# Minibinder mutations against a Haloprofundus Amphi-Trp protein

The target was an Amphi-Trp domain-containing protein from Haloprofundus, possibly a single domain of it. Its binding site comprised a helix and several β-strands, against which the 71-residue minibinder laid its own strands and helix.

Target sequence: MADKTQSKQERTGPEFAGYLRRIADEFDSGGDVRLSIGNKEVTVHPPESFDTEVSVTERSSKLRGDKETVEITAEWKVK

Starting binder: MDDDDDDTMKLTIKAEIDLSDNGPPKVKHQIVLGDADDDDGPENGAGAFAELIEAAAEYVEELERRARRRQ

Structure prediction before any mutation:
């Protein structure tokens, strides 16, 4: 059984920054992390430490214009 | 051969920021919670991860400020 919750949305930069900050506040609170994914709310229990990754990829081309990709991940075992 | 009885949770936030010459930047983003590939990355506590997310938010706001100055 593959339990996956996902959402794709388009936001302005400030709206996305605010969304990120809300998630950061949840992690910083030291308890359950409440995530809004689309129209769902999902609560997770990350451990005190977990695997993380942040990457930024810049792509500049005459054909496609300028794009940047930001990817943030956190991974942990659920027990 | 080990049987993987443990569930793994992975949160992925991916954003594509279009900085073309049209108006304010648009951000298409995807958030995924669920399946994990067995990737290794540096470990961080929740507080440190929150700081990483905050830095990403500041980065996104800076990109918009730069785009606005070009207009």
């Amino acid at each position: 059984m593959a339990d996956k919750t996902q959402s794709k949305q388009e936001r302005t930069g400030p709206e996305f920054a605010g969304y990120l900050r809300r998630i950061a506040d949840e992690f910083d609170s030291g308890g359950d992390v409440r995530l809004s994914i689309g129209n769902k709310e999902v609560t997770v229990h990350p451990p005190e430490s977990f695997d993380t990754e942040v990457s930024v990829t810049e792509r500049s081309s005459k054909l496609r214009g300028d794009k940047e990709t930001v990817e943030i991940t956190a991974e942990w075992k659920v027990k | 051969m080990d049987d993987d009885d443990d569930d793994t949770m992975k949160l992925t936030i991916k954003a594509e920021i279009d900085l073309s010459d049209n108006g304010p930047p648009k951000v298409k983003h995807q958030i995924v919670l669920g399946d994990a590939d067995d990737d290794d990355g540096p470990e961080n506590g929740a507080g440190a991860f929150a700081e990483l997310i905050e830095a990403a938010a500041e980065y996104v706001e800076e990109l918009e400020r730069r785009a606005r100055r070009r207009q």

All structures and binding effects were computed rather than measured. Each variant was built on the incumbent, the best design so far, and compared with it. Residues belong to the binder unless marked as the target's.

## K10E, A15M, N44A

On the first strand, K10 touched target T73 and E75, and A15 touched target F16. N44, on the third strand, hydrogen-bonded to target T52. The variant was expected to equal the starting design in binding.

M15 added contact with target V70, but E10 faced the like charge of target E75 and A44 lost the T52 bond. These effects may have cancelled.

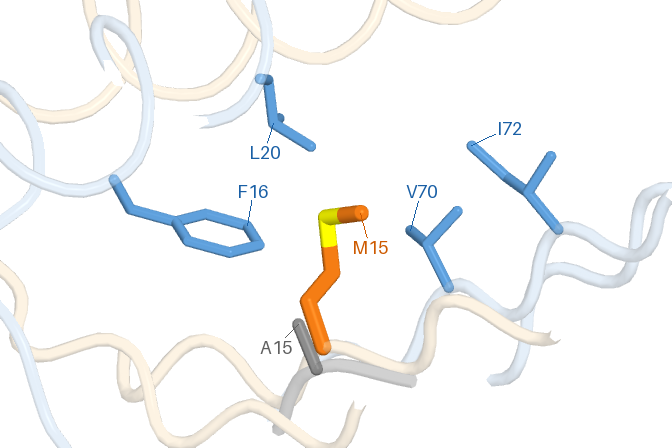
A15M near target F16, L20, V70 and I72, with old side chains gray, new ones orange and target residues blue. Each close-up shows one of several predicted models, with close polar atoms joined by dashes; the description keeps to bonds found in a majority of the models.

## M9V, V27A, E61P

Strand residue M9 lay against target V44 and W76, and strand residue V27 against target F16. In the helix, E61 formed a salt bridge with target R21. These mutations were predicted to weaken binding.

V9 traded target V44 for V78, A27 lost target F16, and P61 gave up the bridge. Reduced packing or proline's disruption of the helix could have been responsible.

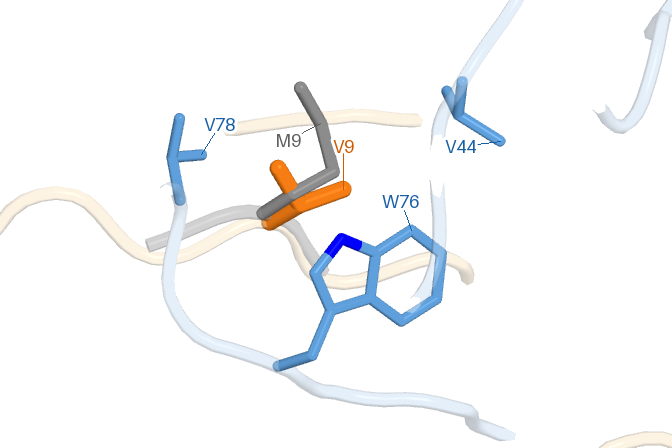
M9V beside target V44, W76 and V78.

## L33A, A46G, L63Y

L33, on the second strand, nestled among target L35, I37, V42 and V44. Helix residues A46 and L63 touched target F27 and E68, respectively. The variant lost on predicted affinity.

A33 kept only its backbone bond, while G46 and Y63 scarcely reached the target. Vacating the hydrophobic cluster was a plausible cause.

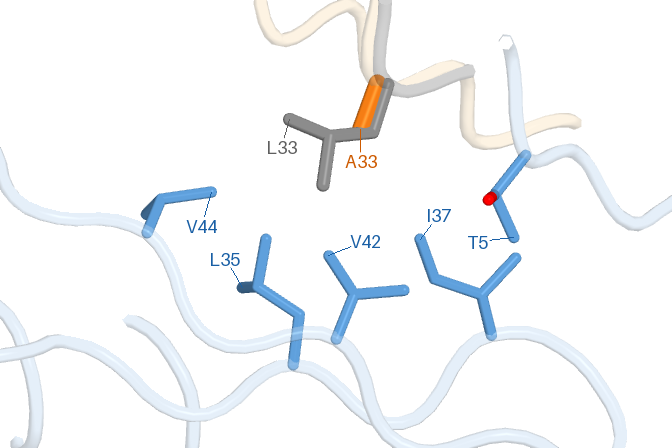
L33A with target T5, L35, I37, V42 and V44.

## L52Y, E58L, V60D

Along the helix, L52 contacted target V54, E58 grazed target R21, and V60 rested on target G13 and F16. The variant was expected to fall far short of the incumbent in binding.

It could not be placed reliably on the target. Burying a charge at 60 or crowding position 52 might explain this.

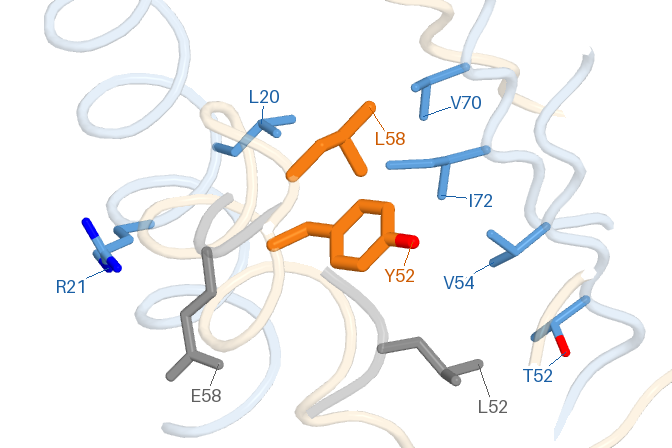
L52Y and E58L laid onto the earlier design's pose, near target L20, R21, T52, V54, V70 and I72.

## H29Q, D35L

On the second strand, H29 touched target Q9, R11, F16 and Y19, and D35 touched target K4. The pair was predicted to tighten binding, and both mutations were kept.

Q29 lost target Y19 and a hydrogen bond to target R11, while L35 only brushed target V78. These contacts did not explain the gain, though loop residue D39 acquired a backbone bond to target E75.

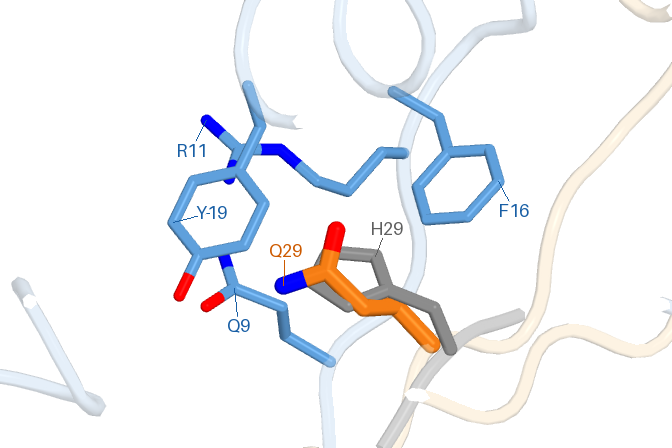
H29Q among target Q9, R11, F16 and Y19.

## M9L, V60I

M9 now lay against target W76 and V78, and V60 against target G13 and F16. The variant tied with the incumbent on predicted affinity.

L9 added target V44, and I60 retained valine's partners. Both sites apparently accepted a similar hydrophobic residue.

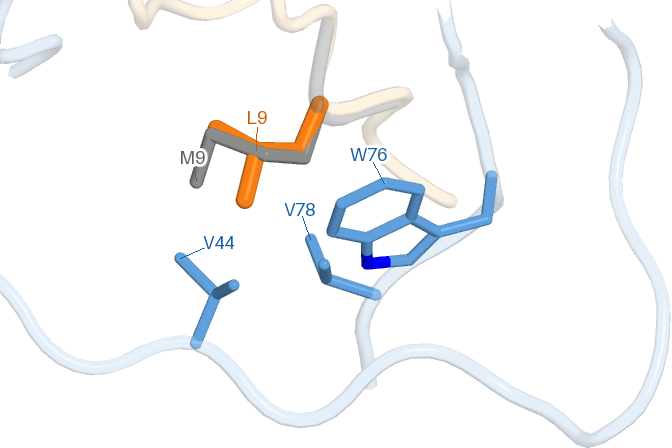
M9L beside target V44, W76 and V78.

## D7I, T12V, E54R

On the first strand, D7 paired its backbone with target V78, and T12 touched target T73. Helix residue E54 sat on target A24, near the negative D25. The variant was expected to match the incumbent in binding.

I7 kept the pairing, V12 added target E71, and R54 bridged to target D25 and D28. The better charge match brought no evident benefit, perhaps because exposed salt bridges compete with water.

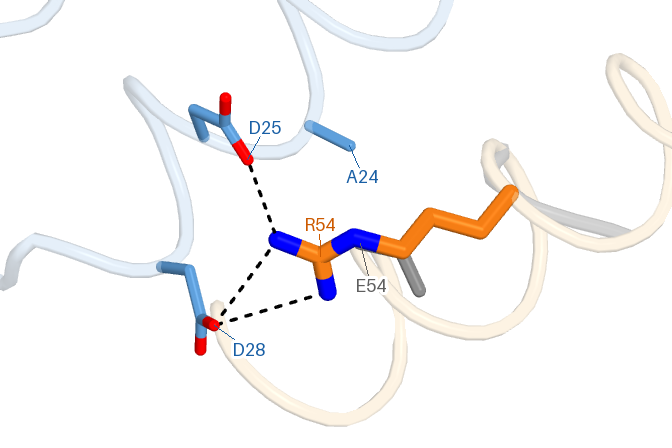
E54R with target A24, D25 and D28.

## G41N, A57I

Loop residue G41 skimmed target D51, while helix residue A57 fitted against target A17, L20 and R21. These changes were predicted to make binding much weaker.

I57 kept the same neighbors, N41 found no stable partner, and D39 and P42 lost backbone bonds to the target. Isoleucine may have wedged the helices apart, or asparagine may have reshaped the loop.

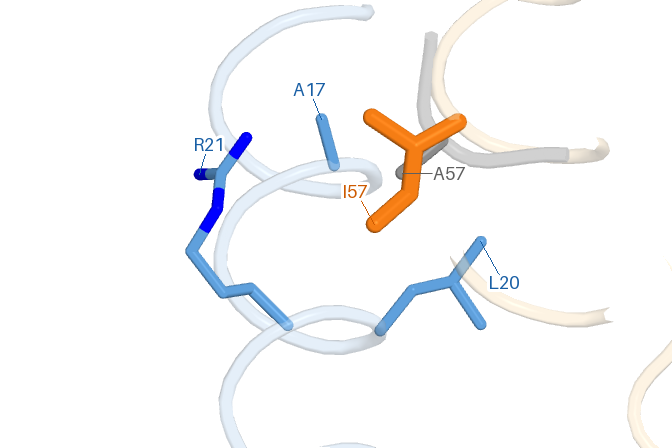
A57I against target A17, L20 and R21.

## L19W, E54R

Loop residue L19 touched target D66 and E68, and E54 lay close to target D25. On predicted affinity, the variant drew level with the incumbent.

R54 again bridged to target D25 and D28. W19 reached only leucine's partners, so its larger ring seemed to offer little on this acidic surface.

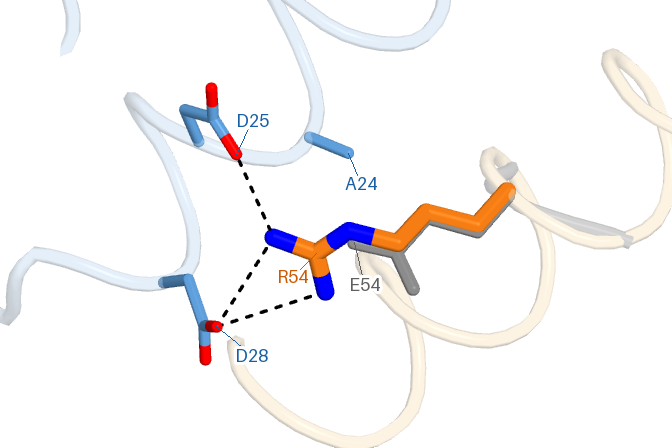
E54R next to target A24, D25 and D28.

## K10R, D39G, G41F

K10 touched target T73 and E75. In the loop, D39 sat near that same negative E75, and G41 hardly met target D51. The variant was expected to surpass the incumbent in binding, and all three mutations were carried forward.

R10 formed a salt bridge with target E75, and G39 removed the repulsion while keeping its backbone bond. F41 spread across target D51, T52, E53, T73 and E75. Better charge pairing and a ring covering the sheet could both have helped.

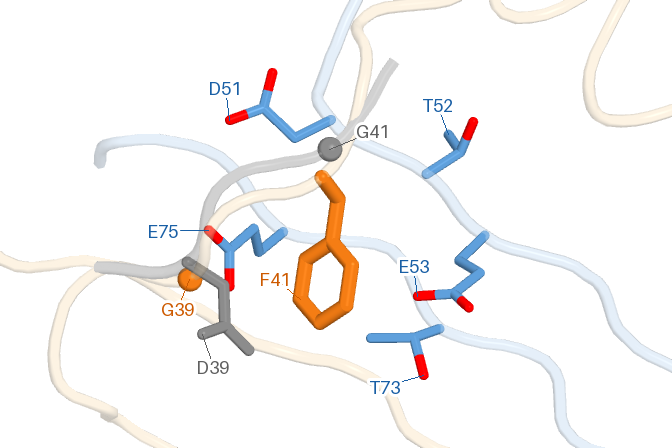
G41F and D39G near target D51, T52, E53, T73 and E75.

## N44V, A46R, E54R

N44 hydrogen-bonded to target T52, A46 touched target F50, and E54 bridged to target R21 while lying near D25. The mutations were predicted to leave binding about the same.

R46 bonded to the backbone of target F27, G31 and P46. V44 lost its side-chain bond, and R54 exchanged target R21 for D25 and D28. Gains and losses possibly balanced.

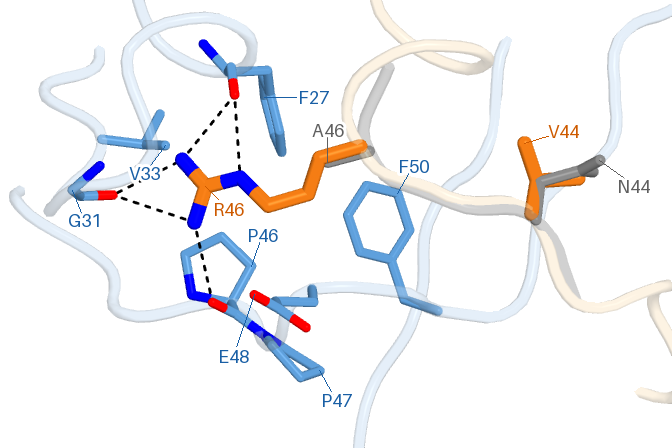
A46R and N44V with target F27, G31, V33, P46, P47, E48 and F50.

## D4W, I17L, F49V

D4, near the N-terminus, had no lasting contact, and strand residue I17 leaned on target E68. Helix residue F49 sat among target F27, F50, T52, I72 and A74. The variant lost heavily on predicted affinity.

W4 stayed unengaged, L17 kept only backbone pairing, and V49 no longer reached target I72 or A74. An underfilled core was a likely contributor.

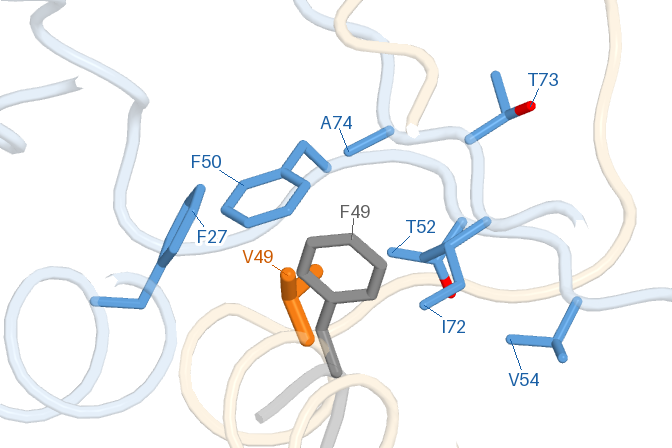
F49V among target F27, F50, T52, V54, I72, T73 and A74.

## D6L, P42A, V60R

In the loops, D6 touched target K77 and V78, and P42 paired with the backbone of target T52. V60 lay against target G13, F16 and A17. The variant was expected to bind far more weakly than the incumbent.

L6 lost target V78, A42 bonded to target D51 instead, and R60 merely grazed target A17. As with V60D, a charged residue probably suited this nonpolar spot poorly.

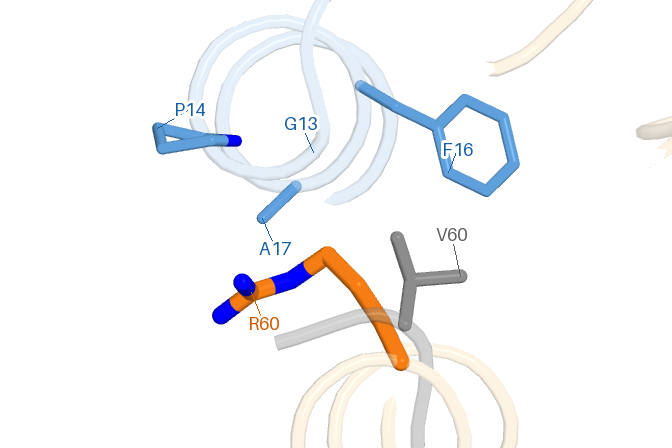
V60R near target G13, P14, F16 and A17.

## D4W, I17H, P42I

D4 had no regular partner, I17 leaned on target E68, and P42 paired with target T52. Binding was predicted to become much weaker with these mutations.

W4 remained free, and H17 and I42 kept their backbone bonds, but H17 lost its packing. This left the size of the drop unexplained. Both D4W variants also replaced I17, so their effects could not be separated.

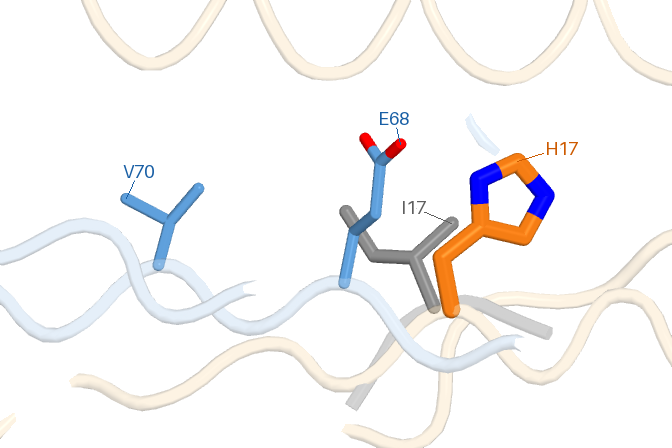
I17H beside target E68 and V70.

## A15G, I31V, E54R

In the strands, A15 touched target F16, and I31 touched target Y19 and I37. E54 bridged to target R21, close to D25. The variant won on predicted affinity and became the incumbent.

G15 lost target F16, V31 kept its partners, and R54 bridged to target D25 and D28. Nearby, I13 shifted from target F16 to Y19. Earlier E54R variants had only tied, so the smaller strand residues may have helped the core settle, though neither was tested alone.

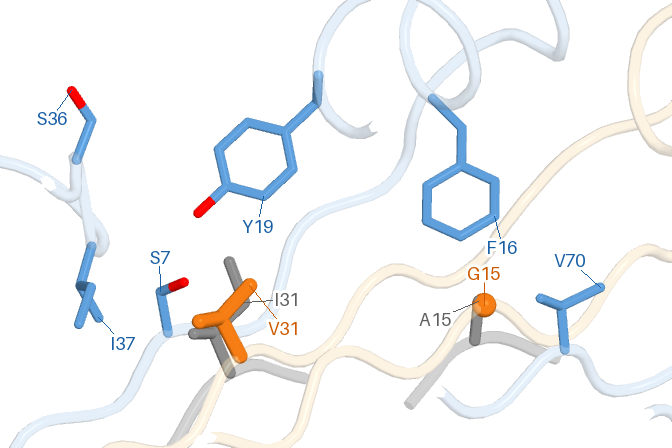
I31V and A15G with target S7, F16, Y19, S36, I37 and V70.

## M9V, G34W, E64V

M9 contacted target W76 and V78, strand residue G34 brushed target D3 and K4, and helix residue E64 touched target P14. The variant was expected to fall short of the incumbent in binding.

V9 kept methionine's partners, W34 lay on target K4, and V64 added target G13. These contacts gave no clear explanation, although T8 and D18 lost polar bonds to target K77 and K67, respectively.

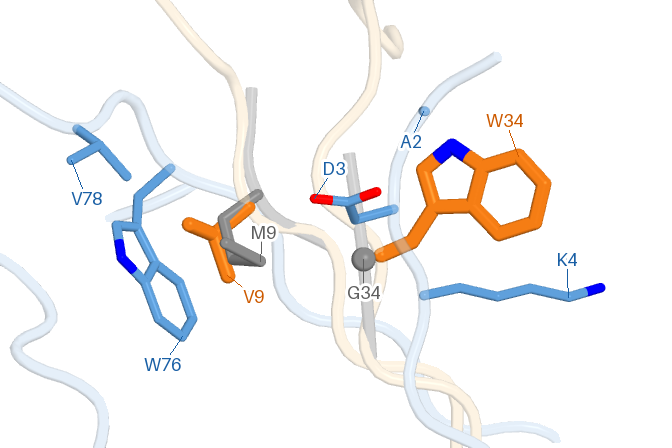
M9V and G34W near target A2, D3, K4, W76 and V78.

## K26R, V32T

On the second strand, K26 touched target E10, and V32 touched target K4 and Q6. The pair was predicted to make little difference to binding and was not kept.

R26 bridged to target E10 and T32 hydrogen-bonded to target Q6, while D18 lost its bridge to target K67. Such exposed polar exchanges probably counted for little.

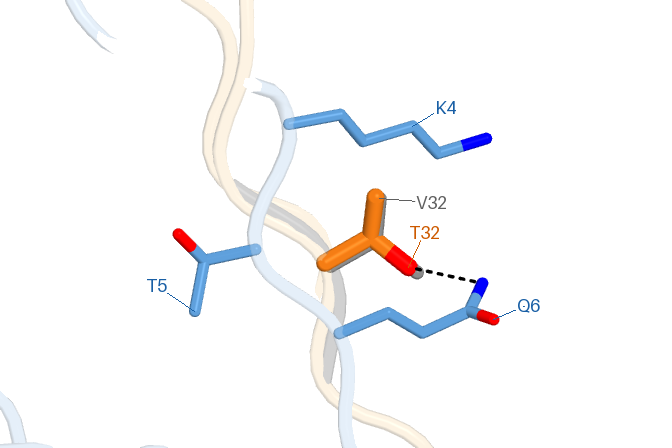
V32T with target K4, T5 and Q6.

## The final design

The best design carried K10R, A15G, H29Q, I31V, D35L, D39G, G41F and E54R. It was predicted to bind far better than the start, with a confidently modelled interface.

Final binder: MDDDDDDTMRLTIKGEIDLSDNGPPKVKQQVVLGLADDGDFPENGAGAFAELIRAAAEYVEELERRARRRQ

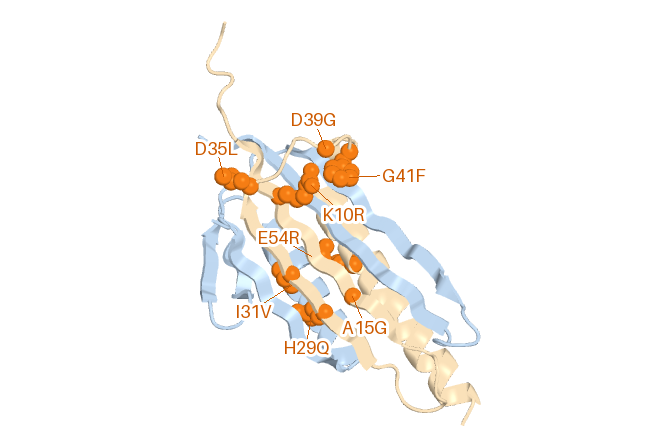
The final complex, with the target pale blue, the binder pale orange and side chains that differ from the start as orange spheres.

## What the target wants

The predictions favored backbone pairing along three stretches: binder residues 7–19 with target D66–V78, 27–33 with target T5–R11, and 42–46 with target E48–T52.

They also favored a close-fitting hydrophobic core: methionine or leucine at 9, leucine at 33, phenylalanine at 49, alanine at 57, and valine or isoleucine at 60. Around it, the preferred design placed an aromatic ring at 41, had no acid at 39, and set arginines at 10 and 54 opposite target E75 and D25/D28. Extra surface bonds often brought no predicted gain.

The predictions argued against shrinking 9, 33 or 49, enlarging 57, putting charge at 60 or proline at 61, and replacing I17 or P42. Because mutations always came in groups, each single-position preference remains an inference.